Target, a DUF6922 domain-containing protein from Bacteroidota: MEKNKIWFIHRILEYGLLRDWVFILKKYGIDEIAQIAINLKDLDKKTISLISVLSGVPKENFLCYNTEASNQKHWNLKKVNE

Starting antibody Fv: VH: QVQLQQSGPELVRPGASVKMSCKASGYDFLYSLMHWVKQRPGQALEWIGMIFPKSGSITLNQKFRGKATLNVDKSSNTAYMQLSSLTSEDSAVYYCARQYRGKIYWGQGTTLTVSS VL: DIQMTQSPASLSASVGETVTITCRASENINDYLTWYQQKQGKSPQLLVYNANDLAEGVPSRFSGSGSGTQFSLKINSLQPEDFGGYFCQHSFSDPYTFGGGTKLEVK

Backbone model:
Amino acid sequence: MEKNKIWFIHRILEYGLLRDWVFILKKYGIDEIAQIAINLKDLDKKTISLISVLSGVPKENFLCYNTEASNQKHWNLKKVNE
Amino acid sequence: QVQLQQSGPELVRPGASVKMSCKASGYDFLYSLMHWVKQRPGQALEWIGMIFPKSGSITLNQKFRGKATLNVDKSSNTAYMQLSSLTSEDSAVYYCARQYRGKIYWGQGTTLTVSS
Amino acid sequence: DIQMTQSPASLSASVGETVTITCRASENINDYLTWYQQKQGKSPQLLVYNANDLAEGVPSRFSGSGSGTQFSLKINSLQPEDFGGYFCQHSFSDPYTFGGGTKLEVK
């Protein structure tokens, strides 16, 4: 159940529609989403910014902030060249 | 500099409770998960649980339900763990550990000895 | 709970040798795996996080690899300071279980 929660939240943060986001916010609350999200490897910059604004957790605390993954343009170039 | 300073060694009798502390400095205490880990000699480390200091939300290993209680004091940047109903099986080194962007930073450990 | 099976439990090697330690997860943990070194009487120290990312200050002779259920820590050209304890931990889901550890001893 707990491993399914982390996976489920991660998938919705990556690929979810607005309705999916509303669902997890209502079900889990922003604090639980944030504590999971700060340690996820693959979140884009817009998702990090949105969760940071909603939770009050500074962007600097996110695993992906100001790294290869959080720099979308840099990330895409790496994939093309490989 | 990130530092996790744990409270000193404890020698206690069976049946007692003990409360140990982990004082954090050099980072934003509120926004990093704080973990607690048990290490007995010759045994694998055991994850006790974690607390998110911002919300006070606790995730506890089922094996430690009724044994361990986690708390934080936001004003002093200190995490606490209380162990209750102590037995000799609780004799171990206990670590706090900060999870930050995939990385784990450990305190120096608190030795608990439960002896009759 | 996800079980972490670490092997070997103990390993003897000489300075200059290359050694490999493995961890197997009972379920897919993607790349949420961490390797630690622990010298006797000391707290654990981070070596590798996210399965293959070397922690700051860790020598490049250390490398992690794997994903899913099979993971390895490789130490090229062992140095005297590399002898000690090693263990893995997953952070995929609670409880965040540890491998049983590997004691790396000088031959």
């Amino acid at each position: 159940m707990e491993k399914n929660k982390i996976w489920f939240i991660h998938r919705i943060l990556e690929y979810g529609l607005l309705r999916d986001w509303v669902f997890i916010l209502k079900k889990y609350g922003i604090d639980e989403i944030a504590q999971i999200a700060i340690n996820l490897k693959d979140l884009d910059k817009k998702t990090i910014s949105l969760i940071s604004v909603l939770s009050g957790v500074p962007k600097e605390n996110f695993l992906c902030y100001n790294t290869e993954a959080s720099n979308q343009k840099h990330w895409n170039l790496k994939k093309v060249n490989e | 500099q990130v530092q996790l300073q744990q409270s000193g060694p404890e020698l206690v009798r069976p049946g007692a409770s003990v409360k140990m502390s982990c004082k954090a400095s050099g980072y934003d205490f509120l926004y990093s998960l704080m973990h607690w880990v048990k290490q007995r000699p010759g045994q694998a480390l055991e994850w006790i649980g974690m607390i998110f200091p911002k919300s006070g939300s606790i995730t506890l290993n089922q094996k430690f339900r009724g044994k361990a209680t986690l708390n934080v004091d936001k004003s002093s940047n200190t995490a606490y763990m209380q162990l209750s109903s102590l037995t000799s099986e609780d004799s171990a080194v206990y670590y706090c550990a900060r999870q930050y962007r995939g990385k784990i930073y450990w305190g120096q450990g608190t030795t608990l000895t439960v002896s009759s | 709970d996800i079980q972490m099976t670490q092997s070997p439990a103990s390993l003897s090697a000489s300075v200059g040798e290359t050694v490999t330690i493995t961890c197997r997860a009972s379920e897919n943990i993607n790349d949420y795996l961490t390797w630690y070194q622990q010298k006797q009487g000391k707290s654990p120290q981070l070596l590798v996080y996210n399965a293959n990312d070397l922690a700051e200050g860790v020598p490049s002779r250390f490398s992690g690899s794997g994903s899913g259920t099979q993971f390895s820590l490789k130490i090229n050209s062992l140095q005297p300071e590399d002898f000690g304890g090693y263990f893995c931990q997953h952070s995929f889901s609670d409880p965040y279980t540890f491998g049983g550890g590997t004691k790396l001893e000088v031959k």

Binder residues are marked HC (heavy chain) or LC (light chain) and numbered sequentially along each chain; unmarked residues belong to the target. All structures and binding effects described here were computed, not measured.

The site spanned helices and loops. At the start, the heavy chain met Asp31, Gln35, Ile38 and much of the stretch from Ser55 to Tyr65, while the light chain reached Glu2, Lys3 and Lys41. Each trial was compared with the working design, the best found up to that point.

## Trial 1: CDR-H1 and CDR-L1

HC p.Tyr31Ile with LC p.Glu27Tyr was predicted to weaken the interaction greatly. HC Tyr31 had packed against Val57, Pro58 and Asn61, and LC Glu27 had formed a salt bridge with Lys3. The variant had no reliable pose, and either the lost ring or the lost charge could have been responsible.

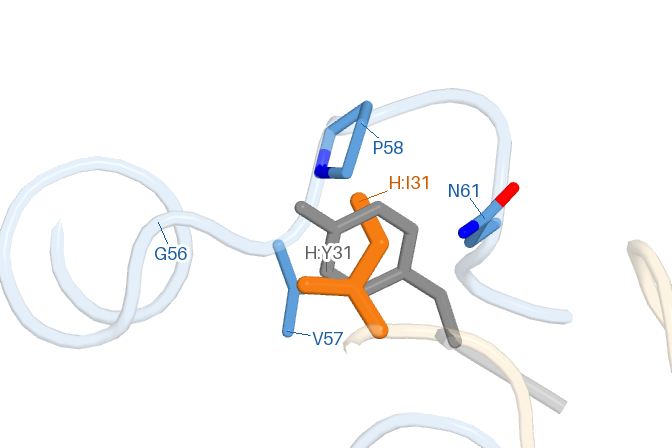
HC p.Tyr31Ile near Val57, Pro58 and Asn61, with the old side chain gray, the new one orange and target residues blue. The close-ups each come from a single predicted structure, whose polar contacts are dashed; the description keeps to bonds found in a majority of the models.

## Trial 2: CDR-H3

HC p.Gln99Arg with HC p.Tyr100Lys left the modelled binder holding the target far less tightly. HC Gln99 had grazed Asn39, while HC Tyr100 had packed on Asn61 and hydrogen-bonded to the Glu60 backbone. No convincing complex remained, perhaps because two adjacent positive charges suited this surface poorly.

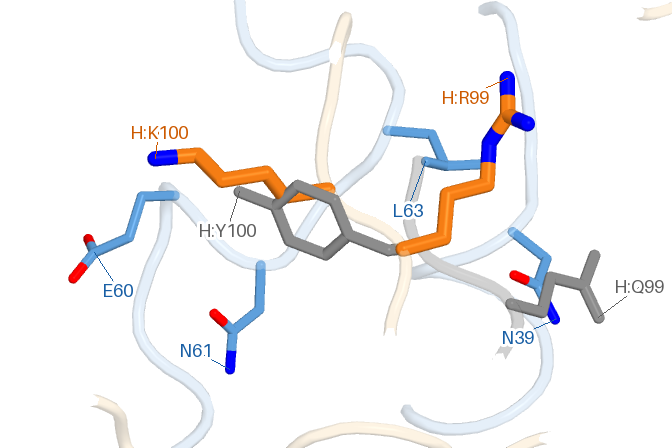
HC p.Gln99Arg and HC p.Tyr100Lys near Asn39, Glu60 and Asn61.

## Trial 3: CDR-L1

LC p.Tyr32Phe sharply lowered predicted affinity. The tyrosine had only brushed His10, Asn39, Leu40 and Lys41, yet removing its hydroxyl left the binder's placement uncertain. These light contacts did not explain so large an effect.

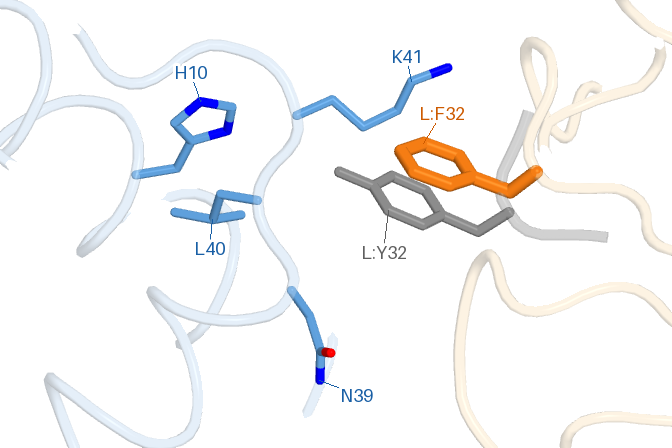
LC p.Tyr32Phe near His10, Asn39, Leu40 and Lys41.

## Trial 4: CDR-H3 and CDR-L3

HC p.Arg101Asn with LC p.Phe92Trp strengthened the computed interaction and gave a new working design. HC Arg101 had packed on Phe62 and Leu63 and hydrogen-bonded to the backbones of Phe62 and Tyr65. In a shifted pose, the asparagine instead lay against Glu60, bonded backbone to backbone. LC Phe92 had rested on Lys3, whereas the tryptophan packed on Lys41 and bonded to it through its own backbone.

Elsewhere, the HC Tyr31 backbone gained a bond to Asn61, HC Leu33 met Ile38, and HC Phe52 reached Val57. These gains apparently helped offset three lost contacts: HC Ser55 with Asp31, the HC Tyr100 bond to Glu60, and the LC Glu27 salt bridge. Neither substitution could be credited alone.

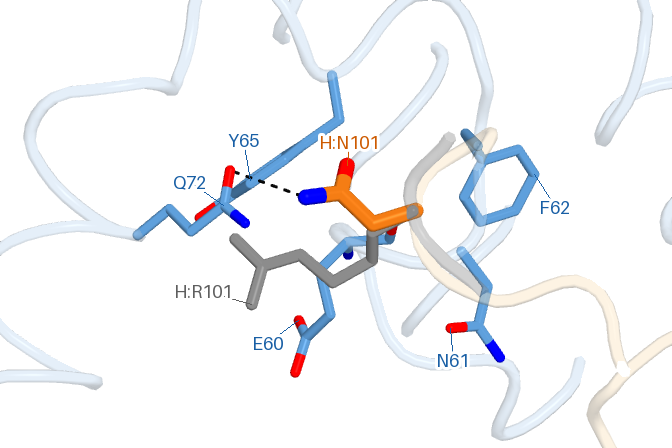
HC p.Arg101Asn near Glu60, Phe62 and Tyr65, with the old binder laid onto the new pose.

## Trial 5: CDR-H3 and CDR-L1

With HC p.Asn101Arg and LC p.Tyr32Phe, binding was expected to be much looser. HC Asn101 had held Glu60, and LC Tyr32 had by now settled against Lys41 and Leu63. No dependable pose emerged. Since the phenylalanine had been damaging alone in trial 3, the arginine was not necessarily at fault.

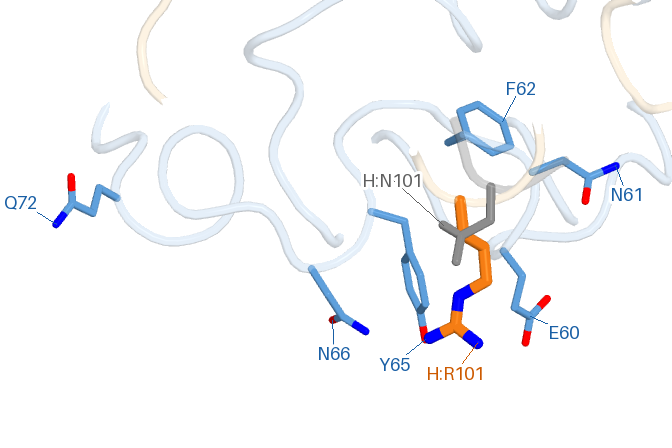
HC p.Asn101Arg near Glu60, Phe62 and Tyr65.

## Trial 6: CDR-L1

LC p.Tyr32Met reduced predicted affinity. Methionine still packed on Lys41 and Leu63, but HC Phe52 lost Val57 and the LC Ser91 backbone lost its bond to Lys41. Tyrosine may therefore have helped seat the wider interface, although the contacts left unclear why methionine preserved a pose when phenylalanine had not.

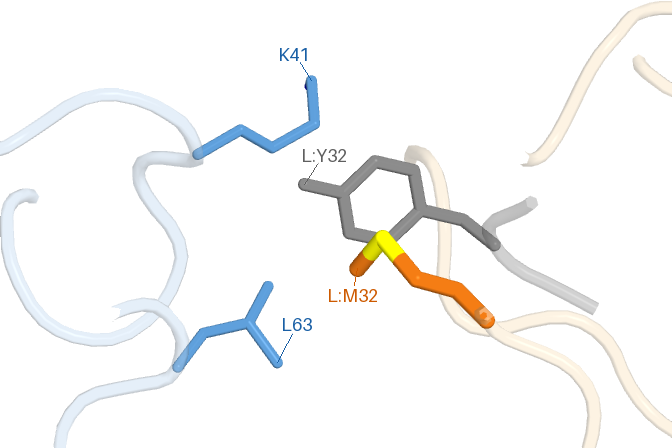
LC p.Tyr32Met beside Lys41 and Leu63.

## Trial 7: CDR-H3 and CDR-L3

HC p.Tyr100Asn with LC p.Tyr96Leu greatly weakened the modelled interaction, leaving no credible pose. HC Tyr100 had covered Glu60 and Asn61, and LC Tyr96 had hydrogen-bonded to Asn39. Asparagine offers less packing surface, and a leucine side chain cannot hydrogen-bond, so either change could have mattered.

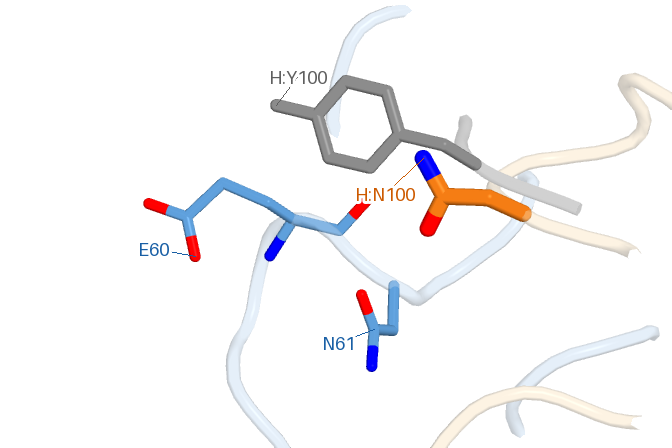
HC p.Tyr100Asn near Glu60 and Asn61.

## Trial 8: CDR-H3

HC p.Tyr100Lys with HC p.Asn101Arg was predicted to bind far less tightly. Both original residues had packed on Glu60, and HC Asn101 had also bonded to its backbone. Positive charges might seem natural partners for a glutamate, but the complex became ill-defined, suggesting that local fit mattered more than charge.

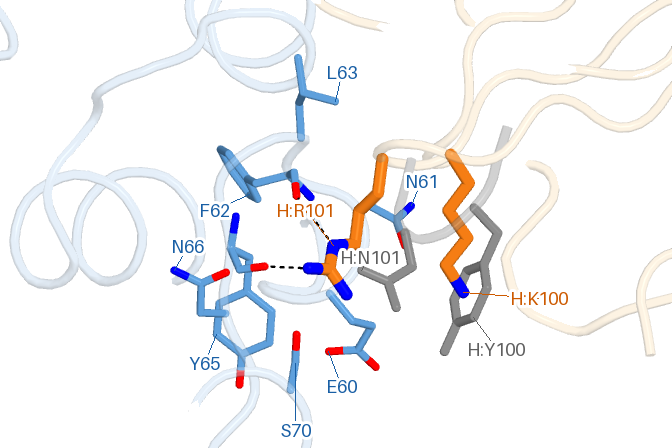
HC p.Tyr100Lys and HC p.Asn101Arg near Glu60, Asn61 and Phe62.

## Trial 9: CDR-L1 and CDR-L3

LC p.Tyr32Asp with LC p.Ser91Tyr caused a steep fall in computed affinity. LC Tyr32 had packed on Lys41 and Leu63, and the LC Ser91 backbone had bonded to Lys41. The binder could no longer be placed reliably. Aspartate may have suited the nonpolar Leu63 poorly, or the added ring may have crowded the site.

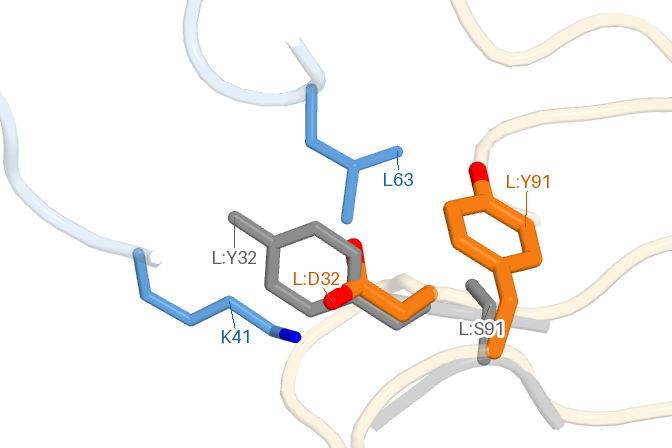
LC p.Tyr32Asp and LC p.Ser91Tyr near Lys41 and Leu63, with the variant laid onto the earlier pose.

## Trial 10: CDR-H2 and CDR-L2

HC p.Ser55Asp with LC p.Glu56Arg made the predicted interaction much weaker, with no trustworthy pose. HC Ser55 had hydrogen-bonded to Gln35, while LC Glu56 had no stable target contact. Repulsion between the new aspartate and nearby Asp31 and Glu32 was a plausible cause, though it was not isolated.

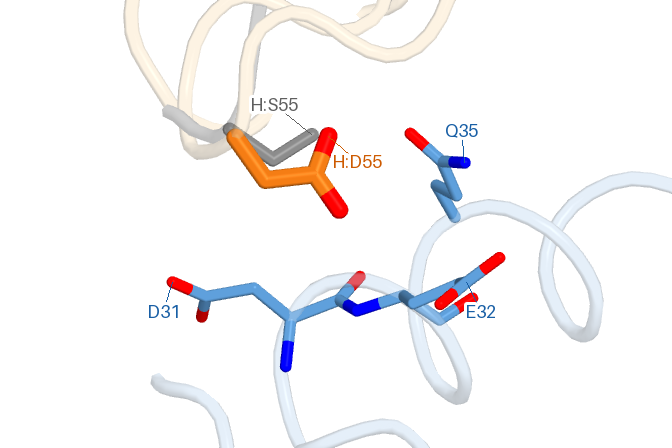
HC p.Ser55Asp near Asp31, Glu32 and Gln35, with the variant laid onto the earlier pose.

## Trial 11: CDR-H3

HC p.Lys103Gly left the binder with a far looser expected hold and no settled pose. The lysine had made no lasting target contact, so the interface offered no explanation. Glycine may have made the loop too flexible.

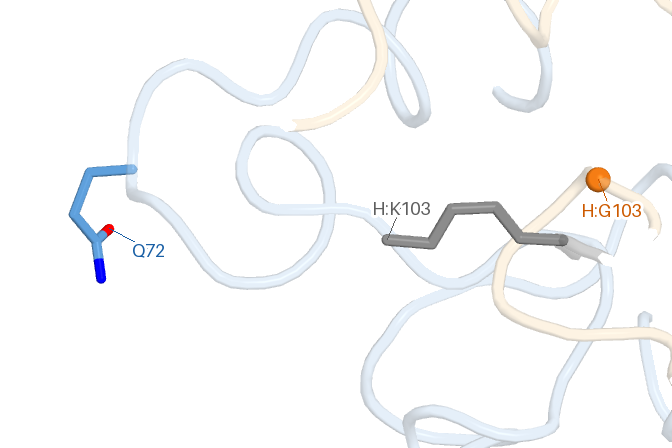
HC p.Lys103Gly near Gln72.

## Trial 12: CDR-H1 and the LC framework

HC p.Leu33Tyr with LC p.Tyr49Glu lowered modelled affinity severely. HC Leu33 had made a hydrophobic contact with Ile38, whereas LC Tyr49 had no consistent partner on the target. The pose became unreliable, possibly through crowding at Ile38 or disturbance of the framework.

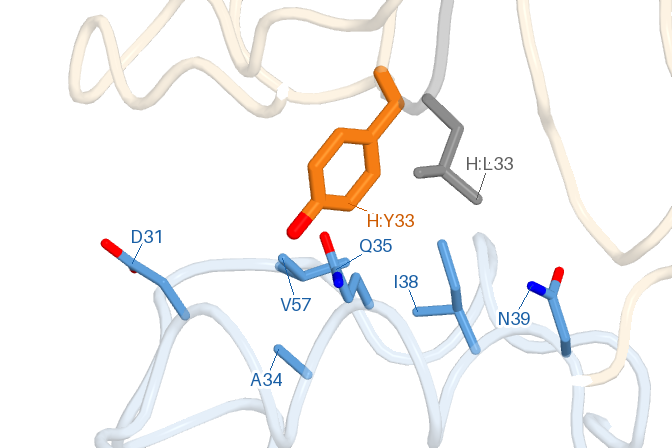
HC p.Leu33Tyr near Gln35, Ile38 and Asn39.

## Trial 13: CDR-H2

HC p.Ile58Ala strengthened the predicted interaction and joined the working design. Isoleucine had made no steady contact, and alanine only grazed Gln35, but the neighbouring HC Ser57 gained a backbone hydrogen bond to Gln35. The smaller side chain may have let the loop settle against the helix.

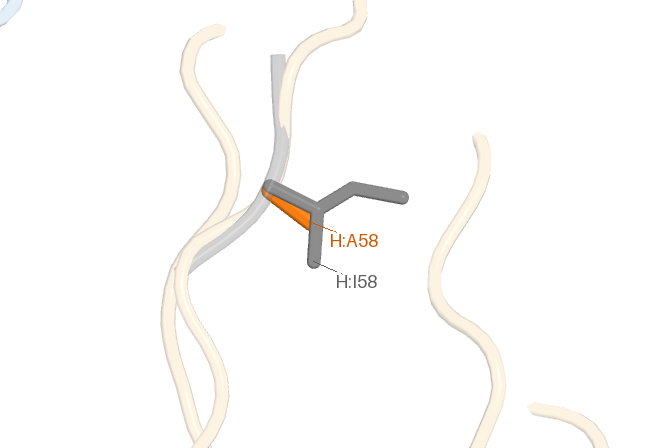
HC p.Ile58Ala, with no target residue close enough to be drawn.

## Trial 14: CDR-H1 and CDR-H2

HC p.Tyr31Arg with HC p.Ser55Arg was expected to bind much less tightly. HC Tyr31 had covered Gly56, Val57 and Pro58 and bonded through its backbone to Asn61; HC Ser55 had bonded to Gln35. No clear pose survived. Long, charged arginines may have been poor replacements for a flat ring and a small hydroxyl group.

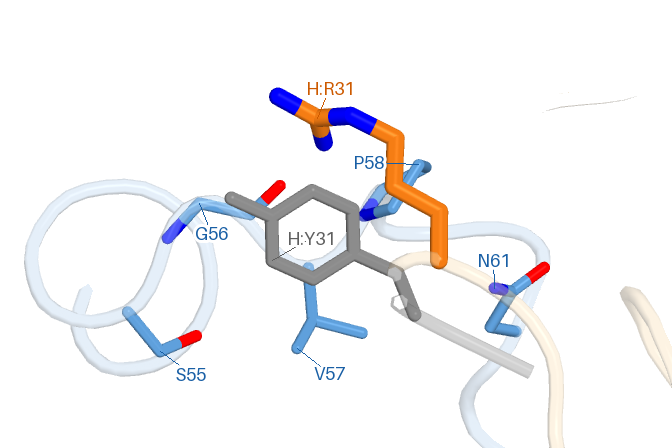
HC p.Tyr31Arg near Gly56, Val57, Pro58 and Asn61, with the variant laid onto the earlier pose.

## Trial 15: CDR-H3

HC p.Gln99Ser sharply reduced computed affinity and left the pose in doubt. Glutamine had hydrogen-bonded to Asn39, and serine was probably too short to do so. Together with the arginine in trial 2, this was consistent with a need for a neutral polar group of suitable reach.

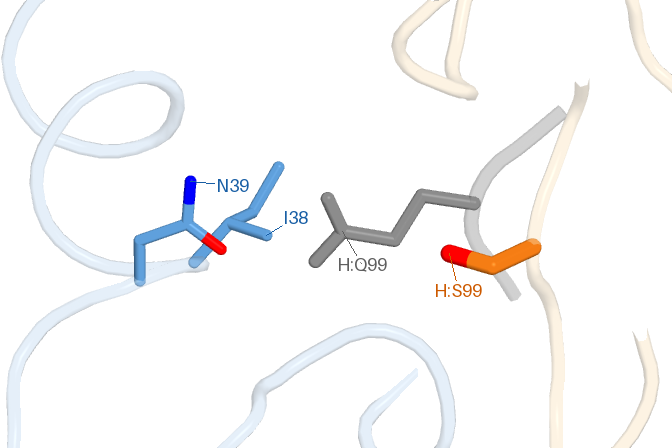
HC p.Gln99Ser near Ile38 and Asn39, with the variant laid onto the earlier pose.

## Trial 16: CDR-H1 and CDR-L2

HC p.Tyr31Gly with LC p.Asn50Glu greatly weakened the predicted interaction, and no reliable complex formed. Glycine removed the ring that had covered Gly56 to Pro58, while LC Asn50 no longer had a steady contact to lose. Every replacement of HC Tyr31 had fared badly, suggesting that the ring mattered, although each came with a second substitution.

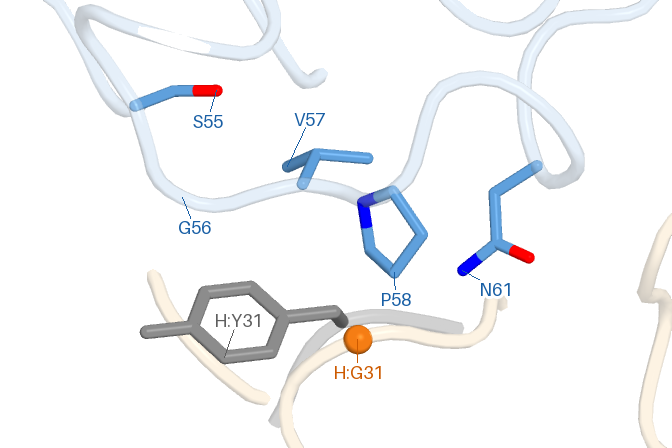
HC p.Tyr31Gly near Gly56, Val57 and Pro58, with the variant laid onto the earlier pose.

## Trial 17: CDR-L3

LC p.Ser91Asn with LC p.Asp94Tyr tightened modelled binding, and both were kept. LC Asn91 retained the serine's backbone bond to Lys41. LC Asp94 had bonded through its backbone to Lys3, whereas the tyrosine packed on Ile6 and hydrogen-bonded to Asn39. A ring bearing a hydroxyl suits such mixed surfaces, but the two contributions were not separated.

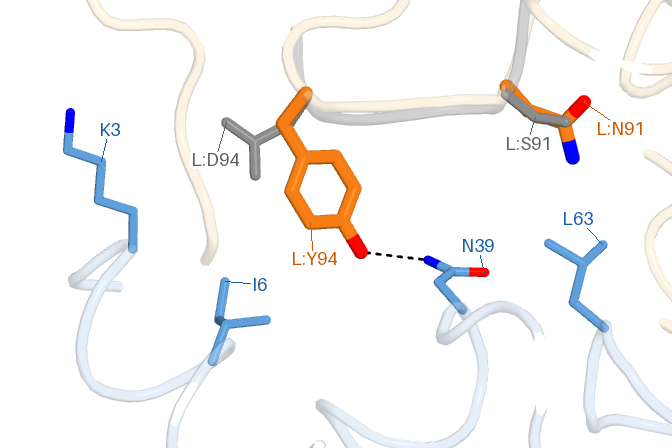
LC p.Ser91Asn and LC p.Asp94Tyr near Lys3, Ile6 and Asn39.

## The resulting design

The best design overall came from trial 17: VH: QVQLQQSGPELVRPGASVKMSCKASGYDFLYSLMHWVKQRPGQALEWIGMIFPKSGSATLNQKFRGKATLNVDKSSNTAYMQLSSLTSEDSAVYYCARQYNGKIYWGQGTTLTVSS VL: DIQMTQSPASLSASVGETVTITCRASENINDYLTWYQQKQGKSPQLLVYNANDLAEGVPSRFSGSGSGTQFSLKINSLQPEDFGGYFCQHNWSYPYTFGGGTKLEVK

It carried HC p.Ile58Ala, HC p.Arg101Asn, LC p.Ser91Asn, LC p.Phe92Trp and LC p.Asp94Tyr. It was predicted to bind far better than the starting antibody, with moderate confidence in the interface.

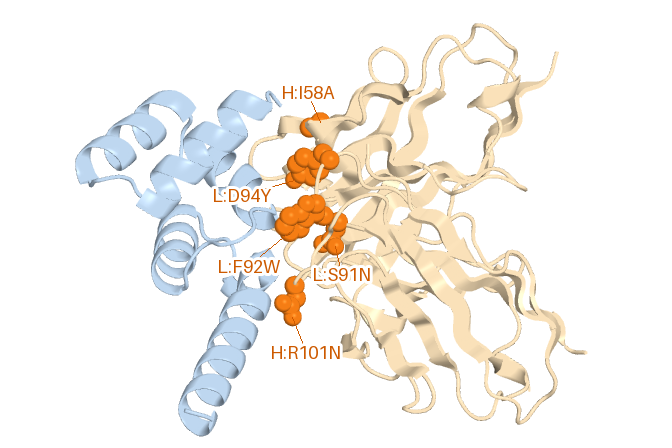
The whole final complex, with the target pale blue, the binder pale orange and side chains differing from the start as orange spheres.

The predictions favored aromatic and nonpolar packing: HC Tyr31 over Gly56 to Pro58, HC Leu33 and HC Phe52 against Ile38, HC Tyr100 on Asn61, and LC Tyr32 and LC Trp92 on Lys41. They also favored neutral hydrogen-bonding side chains, with HC Gln99, LC Tyr94 and LC Tyr96 meeting Asn39, and HC Ser55 meeting Gln35 beside a small HC Ala58. Backbone bonds ran from HC Asn101 to Glu60 and from LC Asn91 to Lys41, and HC Lys54 supplied the salt bridge to Asp31.

The predictions argued against replacing LC Tyr32, shortening HC Gln99 or putting glycine in place of HC Lys103. Less certainly, because the substitutions came in pairs, they disfavored losing the rings of HC Tyr31, HC Tyr100 and LC Tyr96, enlarging HC Leu33, or placing charges at HC positions 55, 99 and 100.